Client: The target is a PqqD family protein: MEIIKRYCIKPNFVLRRIAGEYAIVPVDVESELTNAVMQPNETAAFIWQTFQQPMTEAEVVEKVKQEFDAPEEVIQNAVHRFVVESLKLRILEEKIK

The starting antibody Fv is: VH: QVQLVQSGAEVKKPGSSVKVSCKASGGTLYNSEVSWVRQAPGQGLEWMGWIIPIFDATNYAQKFQGRVIITADESSNTAYMELNSLKSEDTAVYYCAKRGVRRRPGGIYRRRPYSEIWGQGTMVTVSS VL: DIVLTQTPLSLPVSLGDQASISCRSSQSVLDSDGDYSLHWYLQKPGQSPKLLIYKASNRASGVPDRFSGSGSGTDFTLKISRVEAEDLGVYFCSQDNSGFEMTFGAGTKLELK

The predicted pose of the binder on its target:
């Protein structure tokens, strides 16, 4: 039996554009690049936005496919890397449902 | 108007390497899929691989695995193809081609990109 | 690998003729979106290939409506309703179906009689 995990961005982080660059910053600090916990590129920023609701990796992959014309395996790898890194940085949390 | 301009022709000895550049103007290369395709004199087209920089992804044809390195540099808007351990059979015109990977934003009707732009080609001659 | 077989390899025509070029794939080129990942290019002497038709039947931007693509499964056709001098050159089909390496047909040379 395969266990399907859901993830969601913690509520104390926001995505901002600062000087033309994406930055994920905690809500209780100044919105500056020096306070960013992550500086995502365009695709990672989209993945972050999609994880604003509890989602499985597969569900997020489908959302990314709607916006980007790239091979499914490429998208799967990008979503998985985002999840691993974001869990390590403690900006993403696993939800049990 | 999007254009791809490739580096100039090269003459190489067997066993050496070549690095061909492909610079985009009038559009960004970093959010594109960039493919490299070669054509030996009087022959057909042969795909070598692609890079999709915004996904940090490359894919190489099995025939070239281990000899080809495809990279992209966002700041210079340039992709590169490096082919190592050259043989006389590698004599060909090398093309880059790009297509956008971003689907139409914001609409409820999404369509795949349909534009594809090719560079002018770079002749690489491998001879003793 | 998916092998693409083009026929004929040489197609002599007079200006104003209709022309028809076939491309047969060794396996299905239907992708997960329901599109045929089968494309057509024209290469004129000394030039890079230019995309004419993508996903079997869609004309690329700037391609005249005398060019049309059709087909399904493994059998695909490019038609030119009235050949003009600028249409002469070598036509290639290609496929880039997910999970396979991109491949090209051997080409069909459209040339004057």
């Amino acid at each position: 039996m395969e266990i399907i995990k859901r993830y969601c961005i913690k509520p104390n982080f926001v995505l901002r554009r600062i000087a033309g660059e994406y930055a994920i910053v905690p809500v209780d600090v100044e919105s500056e690049l020096t306070n960013a916990v992550m500086q995502p590129n365009e695709t990672a920023a989209f993945i972050w936005q999609t994880f604003q609701q509890p989602m499985t990796e597969a569900e997020v992959v489908e959302k990314v496919k709607q916006e980007f014309d790239a091979p499914e395996e490429v998208i799967q790898n990008a979503v998985h890397r985002f999840v691993v890194e974001s869990l390590k940085l403690r900006i993403l949390e696993e939800k049990i449902k | 108007q999007v254009q791809l301009v490739q580096s100039g022709a090269e003459v190489k000895k067997p066993g050496s390497s070549v690095k061909v550049s492909c610079k985009a103007s009038g559009g960004t290369l970093y959010n594109s899929e960039v493919s490299w395709v070669r054509q030996a004199p009087g022959q057909g087209l042969e795909w070598m691989g692609w890079i999709i920089p915004i996904f940090d992804a490359t894919n190489y044809a099995q025939k070239f695995q281990g000899r080809v390195i495809i990279t992209a540099d966002e700041s210079s808007n340039t992709a590169y193809m490096e082919l190592n351990s050259l043989k006389s059979e590698d004599t060909a015109v090398y093309y880059c081609a790009k297509r956008g990977v971003r689907r139409r934003p914001g609409g409820i009707y999404r369509r795949r990109p349909y534009s594809e732009i090719w560079g002018q080609g770079t002749m690489v001659t491998v001879s003793s | 690998d998916i092998v693409l077989t083009q026929t004929p390899l040489s197609l002599p025509v007079s200006l104003g003729d209709q022309a028809s070029i076939s491309c047969r794939s060794s396996q299905s080129v239907l992708d997960s979106d329901g599109d045929y990942s089968l494309h057509w290019y024209l290469q004129k002497p000394g030039q890079s290939p230019k995309l004419l038709i993508y996903k079997a039947s869609n004309r690329a931007s700037g391609v005249p409506d005398r060019f049309s693509g059709s087909g399904s499964g493994t059998d695909f056709t490019l038609k030119i309703s009235r050949v003009e001098a600028e249409d002469l050159g070598v036509y290639f089909c290609s496929q880039d179906n997910s999970g396979f390496e991109m491949t090209f047909g051997a080409g069909t040379k459209l040339e004057l009689k």

Consultant: Every structure and effect on binding discussed here is predicted by computation, not measured.

Client: Numbering each chain sequentially, with H: for heavy, L: for light and target residues unprefixed, what do H:F55H and H:R102M do?

Consultant: This mutant scores far below the starting design, our template. In CDR-H2, H:F55 nestles among T43, V64, F68, A70, V74, I75 and A78, a largely hydrophobic patch. In CDR-H3, H:R102 forms salt bridges with E42 and E67. Histidine is more polar than phenylalanine and methionine is uncharged, so either could hurt, but no reliable binding mode emerges.

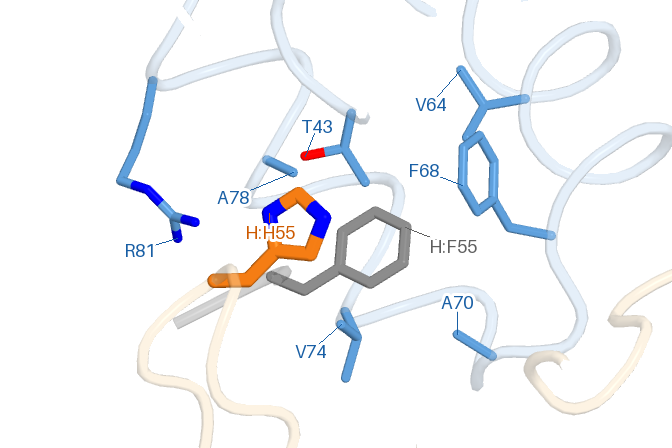
H:F55H overlaid on the template's pose, with the old side chain gray, the new one orange and target residues including F68 and V74 blue. These views use one predicted model apiece and draw its polar contacts as dashes; the description keeps to bonds found in a majority of the models.

Client: What about H:F55I with H:R102I?

Consultant: It underperforms badly in silico and cannot be placed confidently. Isoleucine keeps H:55 hydrophobic but lacks the broad ring, and at H:102 it cannot pair with glutamates.

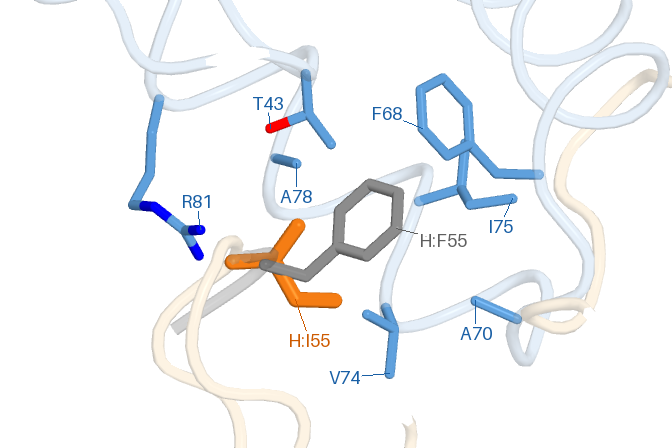
H:F55I overlaid on the template's pose, near F68, V74 and I75.

Client: And H:F55V, H:R99I and H:R103Y?

Consultant: They score far below the template, leaving the complex uncertain. Both CDR-H3 arginines form salt bridges with D69, which neutral replacements cannot do, and valine offers the hydrophobic patch less surface.

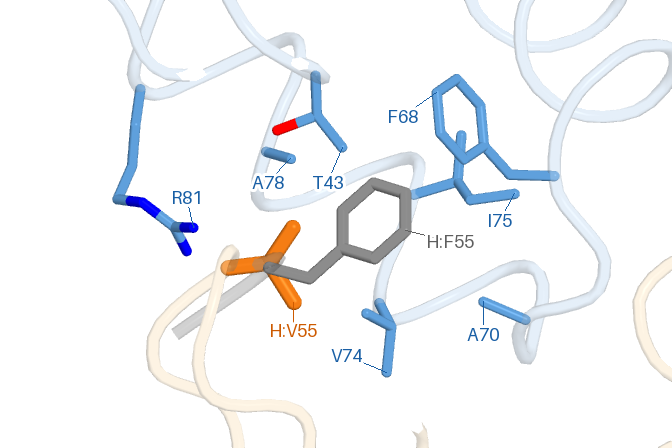
H:F55V superimposed on the template's pose, near T43, A70 and V74.

Client: How do H:F55I, H:R102K and H:R103N fare?

Consultant: The mutant underperforms heavily in silico, with no trustworthy placement. Lysine preserves the charge facing E42 and E67, but the H:55 ring and the H:103 charge beside D69 both disappear.

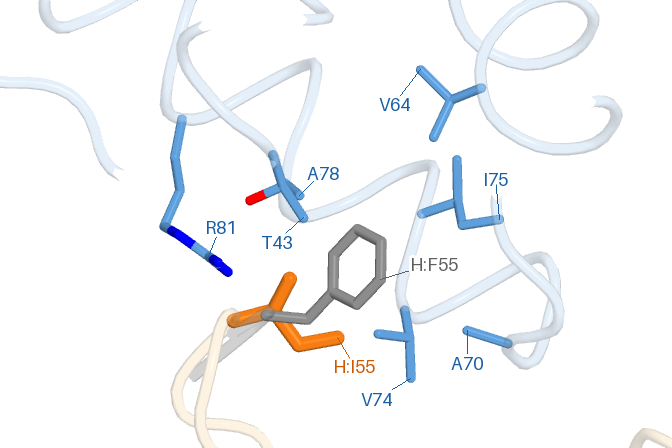
H:F55I overlaid on the template's pose, near V64, V74 and A78.

Client: What happens with H:R103K and H:Y109R?

Consultant: This pair scores above the template and replaces it. H:K103 retains hydrogen bonds to the K65 and E67 backbones and still lies against E67, F68 and D69. Packing on Q66 goes, as do the D69 salt bridges from H:103 and H:R99. H:109, also in CDR-H3, has no lasting contact before or after, so the contacts do not explain the gain.

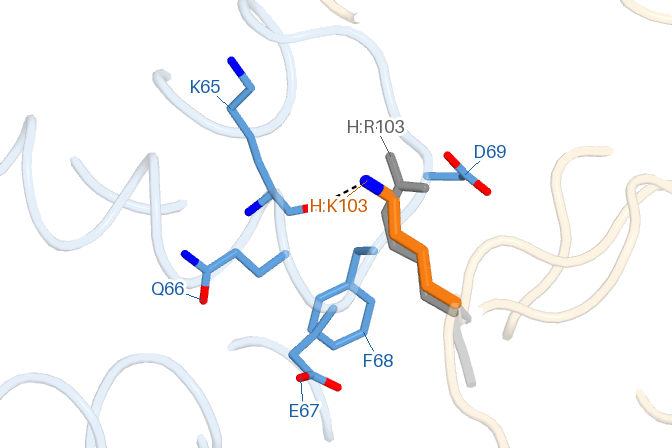
H:R103K beside the target stretch from K65 to D69.

Client: What of H:K103P with L:S98H?

Consultant: It scores far below the new template, without a dependable pose. Proline lacks a backbone NH and restricts the loop, which may disrupt H:103's backbone pairing with E67. L:S98 in CDR-L3 only grazes P71 and E72.

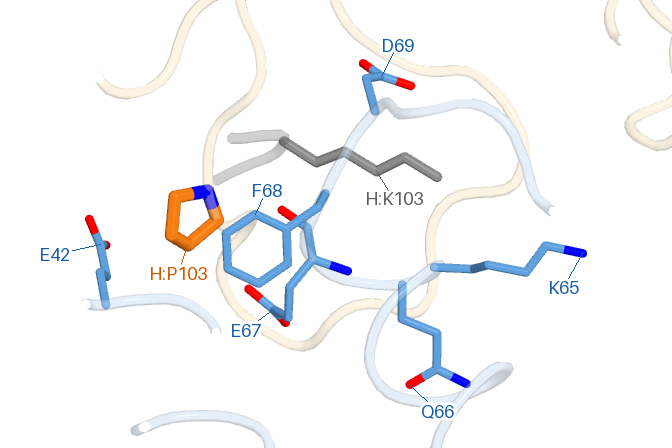
H:K103P laid onto the template's pose, near K65, E67 and D69.

Client: And H:F55K with H:G100S?

Consultant: This underperforms severely in silico, and its placement is unresolved. Burying lysine's charge in the hydrophobic patch is probably costly. H:G100 only brushes D69, though serine could limit CDR-H3's flexibility.

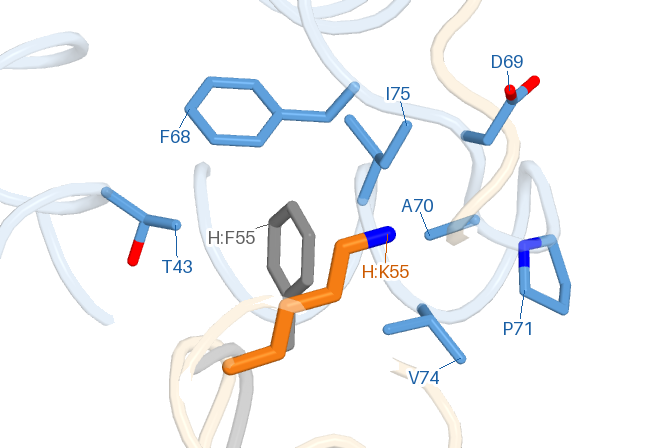
H:F55K overlaid on the template's pose, near F68, A70 and V74.

Client: How about H:I54P and H:K103R?

Consultant: Together they score far below the template. In CDR-H2, H:P54 keeps backbone hydrogen bonds to N41 and T43 but loses isoleucine's packing against T43. The restored H:R103 merely skims E67, while H:W50 loses P71, H:V101 its backbone bond with D69, and H:R102 its bridge to E42. Since arginine fits the starting design, proline may be shifting the interface.

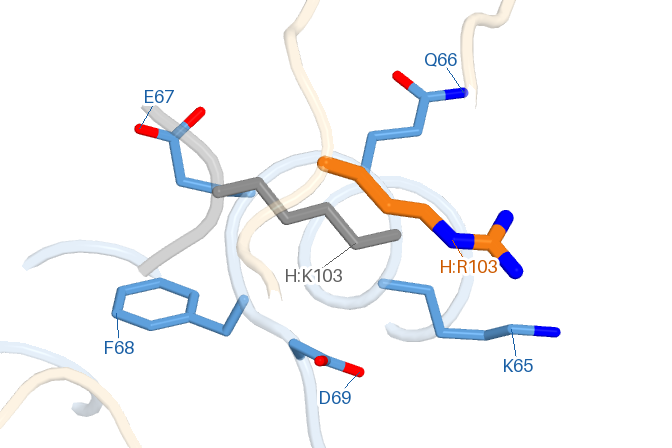
H:K103R with target residues K65 through D69.

Client: What do H:I54F, H:G100F and H:R102E give?

Consultant: A mutant that greatly underperforms in silico and has no convincing pose. Bulky rings replace residues next to T43 and D69, and glutamate would be expected to repel E42, the arginine's partner.

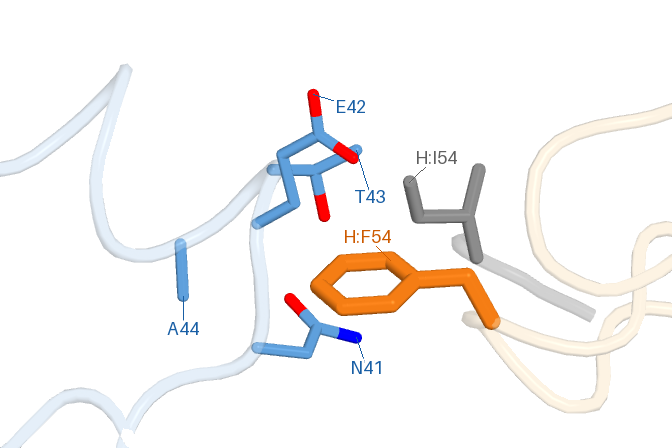
H:I54F superimposed on the template's pose, near N41, E42 and T43.

Client: And H:R104Q with H:R111P?

Consultant: It scores about level with the template, which stays. These CDR-H3 mutations remove H:R104's faint contact with E67 and H:R111's salt bridge to D69. H:R99 regains its own bridge to D69, possibly compensating.

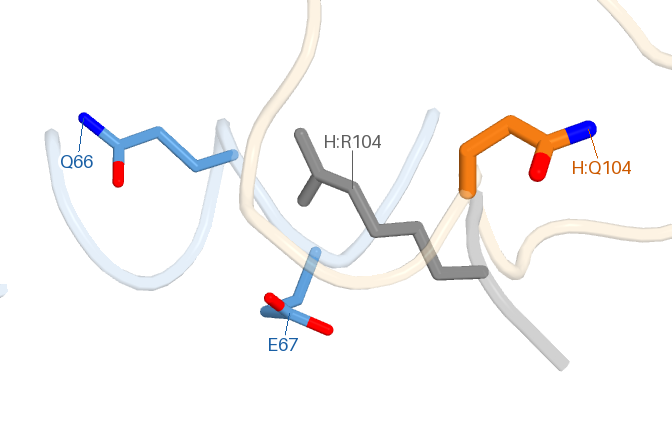
H:R104Q near Q66 and E67.

Client: What about H:F55Y plus L:S98T?

Consultant: That scores far below the template, with no reliable complex to inspect. Tyrosine's hydroxyl may fit poorly in the hydrophobic patch, though the mutation at the rim, near P71 and E72, could contribute.

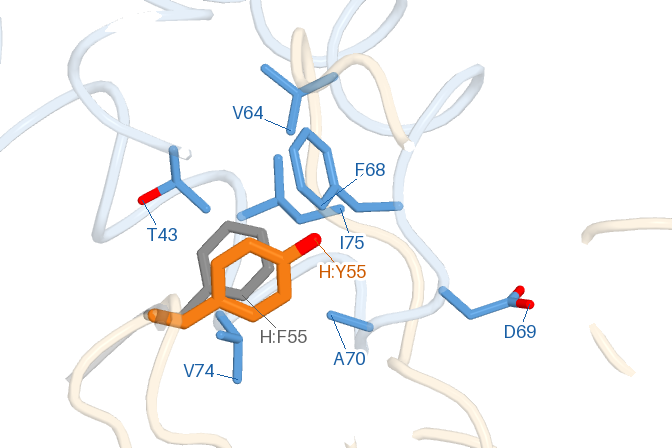
H:F55Y overlaid on the template's pose, near V64, F68 and I75.

Client: How do H:I54S, H:G106S and L:E101R do?

Consultant: They outperform the template in silico, and all are carried forward. H:S54 keeps the backbone bond to N41 and hydrogen-bonds to T43 without isoleucine's packing, suggesting that a small hydroxyl group suits this polar edge. H:N31 gains a hydrogen bond and packing with E42, and L:F100 settles against P71. Neither H:106 nor L:101, in the CDR3 loops, makes steady contact before or after, but no mutation can be credited alone.

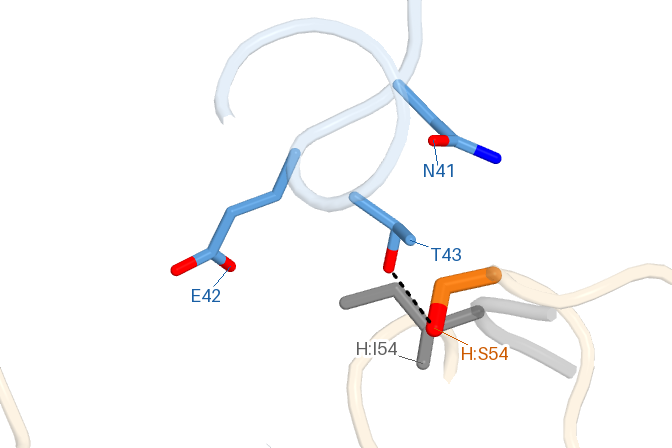
H:I54S beside N41, E42 and T43.

Client: And H:F55Y with H:R102S?

Consultant: The pair underperforms by a wide margin in silico, and its pose is uncertain. Serine is uncharged and probably too short to replace arginine against E42 and F68, while tyrosine again adds polarity at the hydrophobic patch.

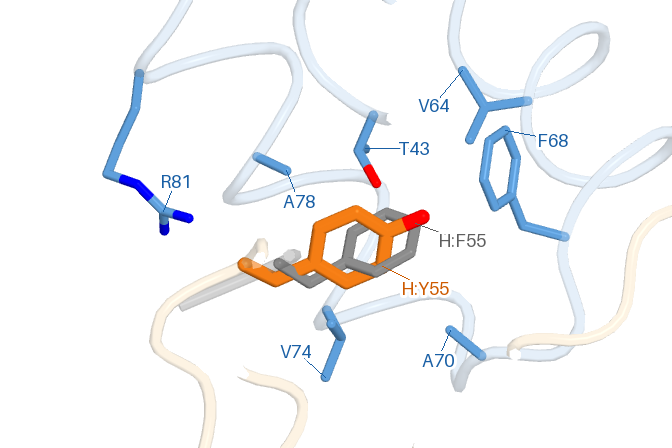
H:F55Y laid onto the template's pose, near T43, F68 and A78.

Client: What comes of H:R102V and H:K103R?

Consultant: This mutant scores far below the template. H:V102 still touches F68 and gains a backbone bond with D69, but loses the E42 bridge. H:R103 now pairs with E42 and E67, giving up lysine's bonds to the K65 and E67 backbones and its current bridge to D69. Despite new contacts elsewhere, H:N31 loses E42 and H:W50 loses P71. Relocating the charge apparently cannot replace the original arrangement.

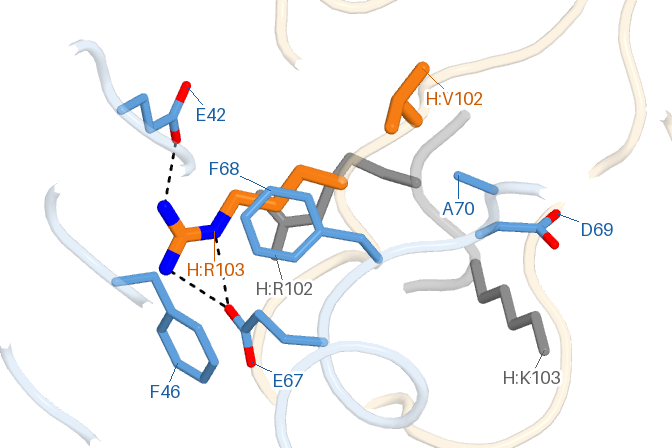
H:R102V and H:K103R near E42, E67 and F68, with the template laid onto the mutant's pose.

Client: What about H:Y30S and H:E33V?

Consultant: This one outperforms the template in silico and takes its place. Neither CDR-H1 position holds a steady target contact before or after, and H:K103 loses its D69 bridge, so the contacts offer no explanation. Removing a negative charge might help against this acidic site.

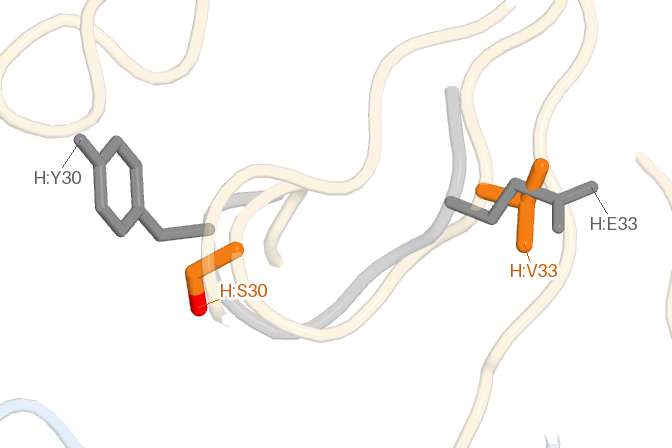
H:Y30S and H:E33V, with no target residue close enough to draw.

Client: And H:F55L, H:P105T and L:G99H?

Consultant: They score below the template. Leucine keeps the backbone bond to R81 but packs only against T43 and V74, so it seems to fill the patch incompletely. H:105 still has no stable contact, and L:99 just brushes P71 either way.

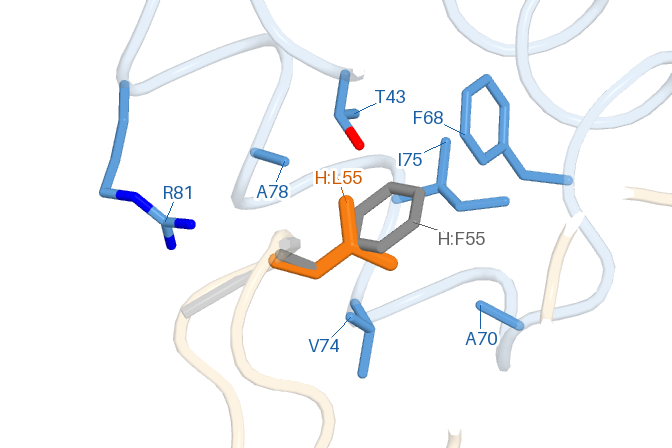
H:F55L near T43, V74 and R81.

Client: How does H:F55Y with L:F100N fare?

Consultant: It underperforms sharply in silico. Tyrosine keeps much of the ring's packing but loses V64 and F68. In CDR-L3, L:F100 covers D69, A70 and P71, whereas asparagine reaches only P71. Either loss could matter.

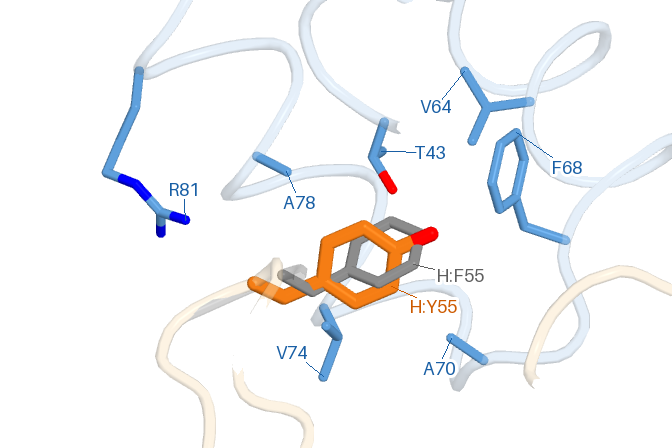
H:F55Y near V64, F68 and V74.

Client: What do H:I52T and H:S54D do?

Consultant: The mutant scores below the template. H:D54 keeps the backbone bond to N41 and packs against it, but loses the T43 hydrogen bond and brings negative charge near E42, which is probably unfavorable. Nearby in CDR-H2, H:52 trades glancing contact with A70 and P71 for an equally light touch on V74.

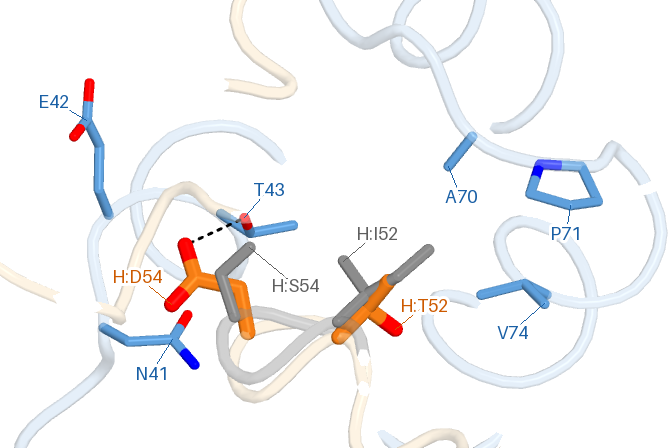
H:S54D and H:I52T with N41, T43, P71 and V74.

Client: Which design is best overall?

Consultant: The template carrying H:Y30S, H:E33V, H:I54S, H:R103K, H:G106S, H:Y109R and L:E101R, which scores far above the start and has a confidently predicted interface. Its sequence is: VH: QVQLVQSGAEVKKPGSSVKVSCKASGGTLSNSVVSWVRQAPGQGLEWMGWIIPSFDATNYAQKFQGRVIITADESSNTAYMELNSLKSEDTAVYYCAKRGVRKRPSGIRRRRPYSEIWGQGTMVTVSS VL: DIVLTQTPLSLPVSLGDQASISCRSSQSVLDSDGDYSLHWYLQKPGQSPKLLIYKASNRASGVPDRFSGSGSGTDFTLKISRVEAEDLGVYFCSQDNSGFRMTFGAGTKLELK

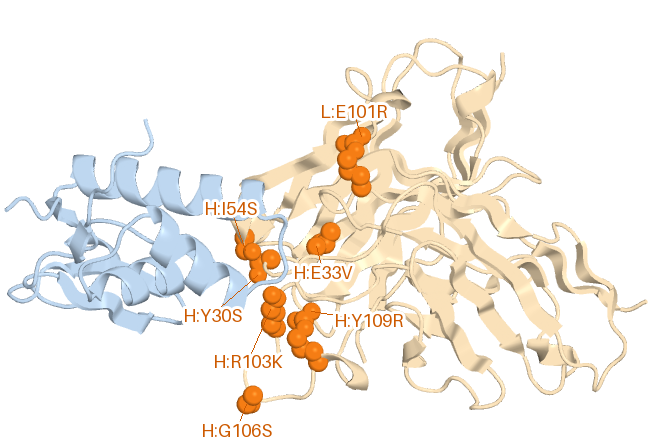
The final complex, with the target pale blue, the binder pale orange and side chains that differ from the start as orange spheres.

Client: So what does this target want from a binder?

Consultant: The predictions favor phenylalanine at H:55, filling the patch around V64, F68 and V74, and a basic CDR-H3 facing the acidic residues. There, H:R102 pairs with E42 and E67, H:R99 pairs with D69, and H:V101 and H:K103 hydrogen-bond to the target's backbone. At the edges, they favor small, neutral polar groups, H:S54 by T43 and H:N31 by E42, and the aromatic H:W50 and L:F100 against P71.

They disfavor smaller or more polar residues at H:55, even tyrosine, along with replacing H:R102, proline at H:54 or H:103, and acidic side chains near E42. Because every mutant combines mutations, these preferences for individual positions remain inferences.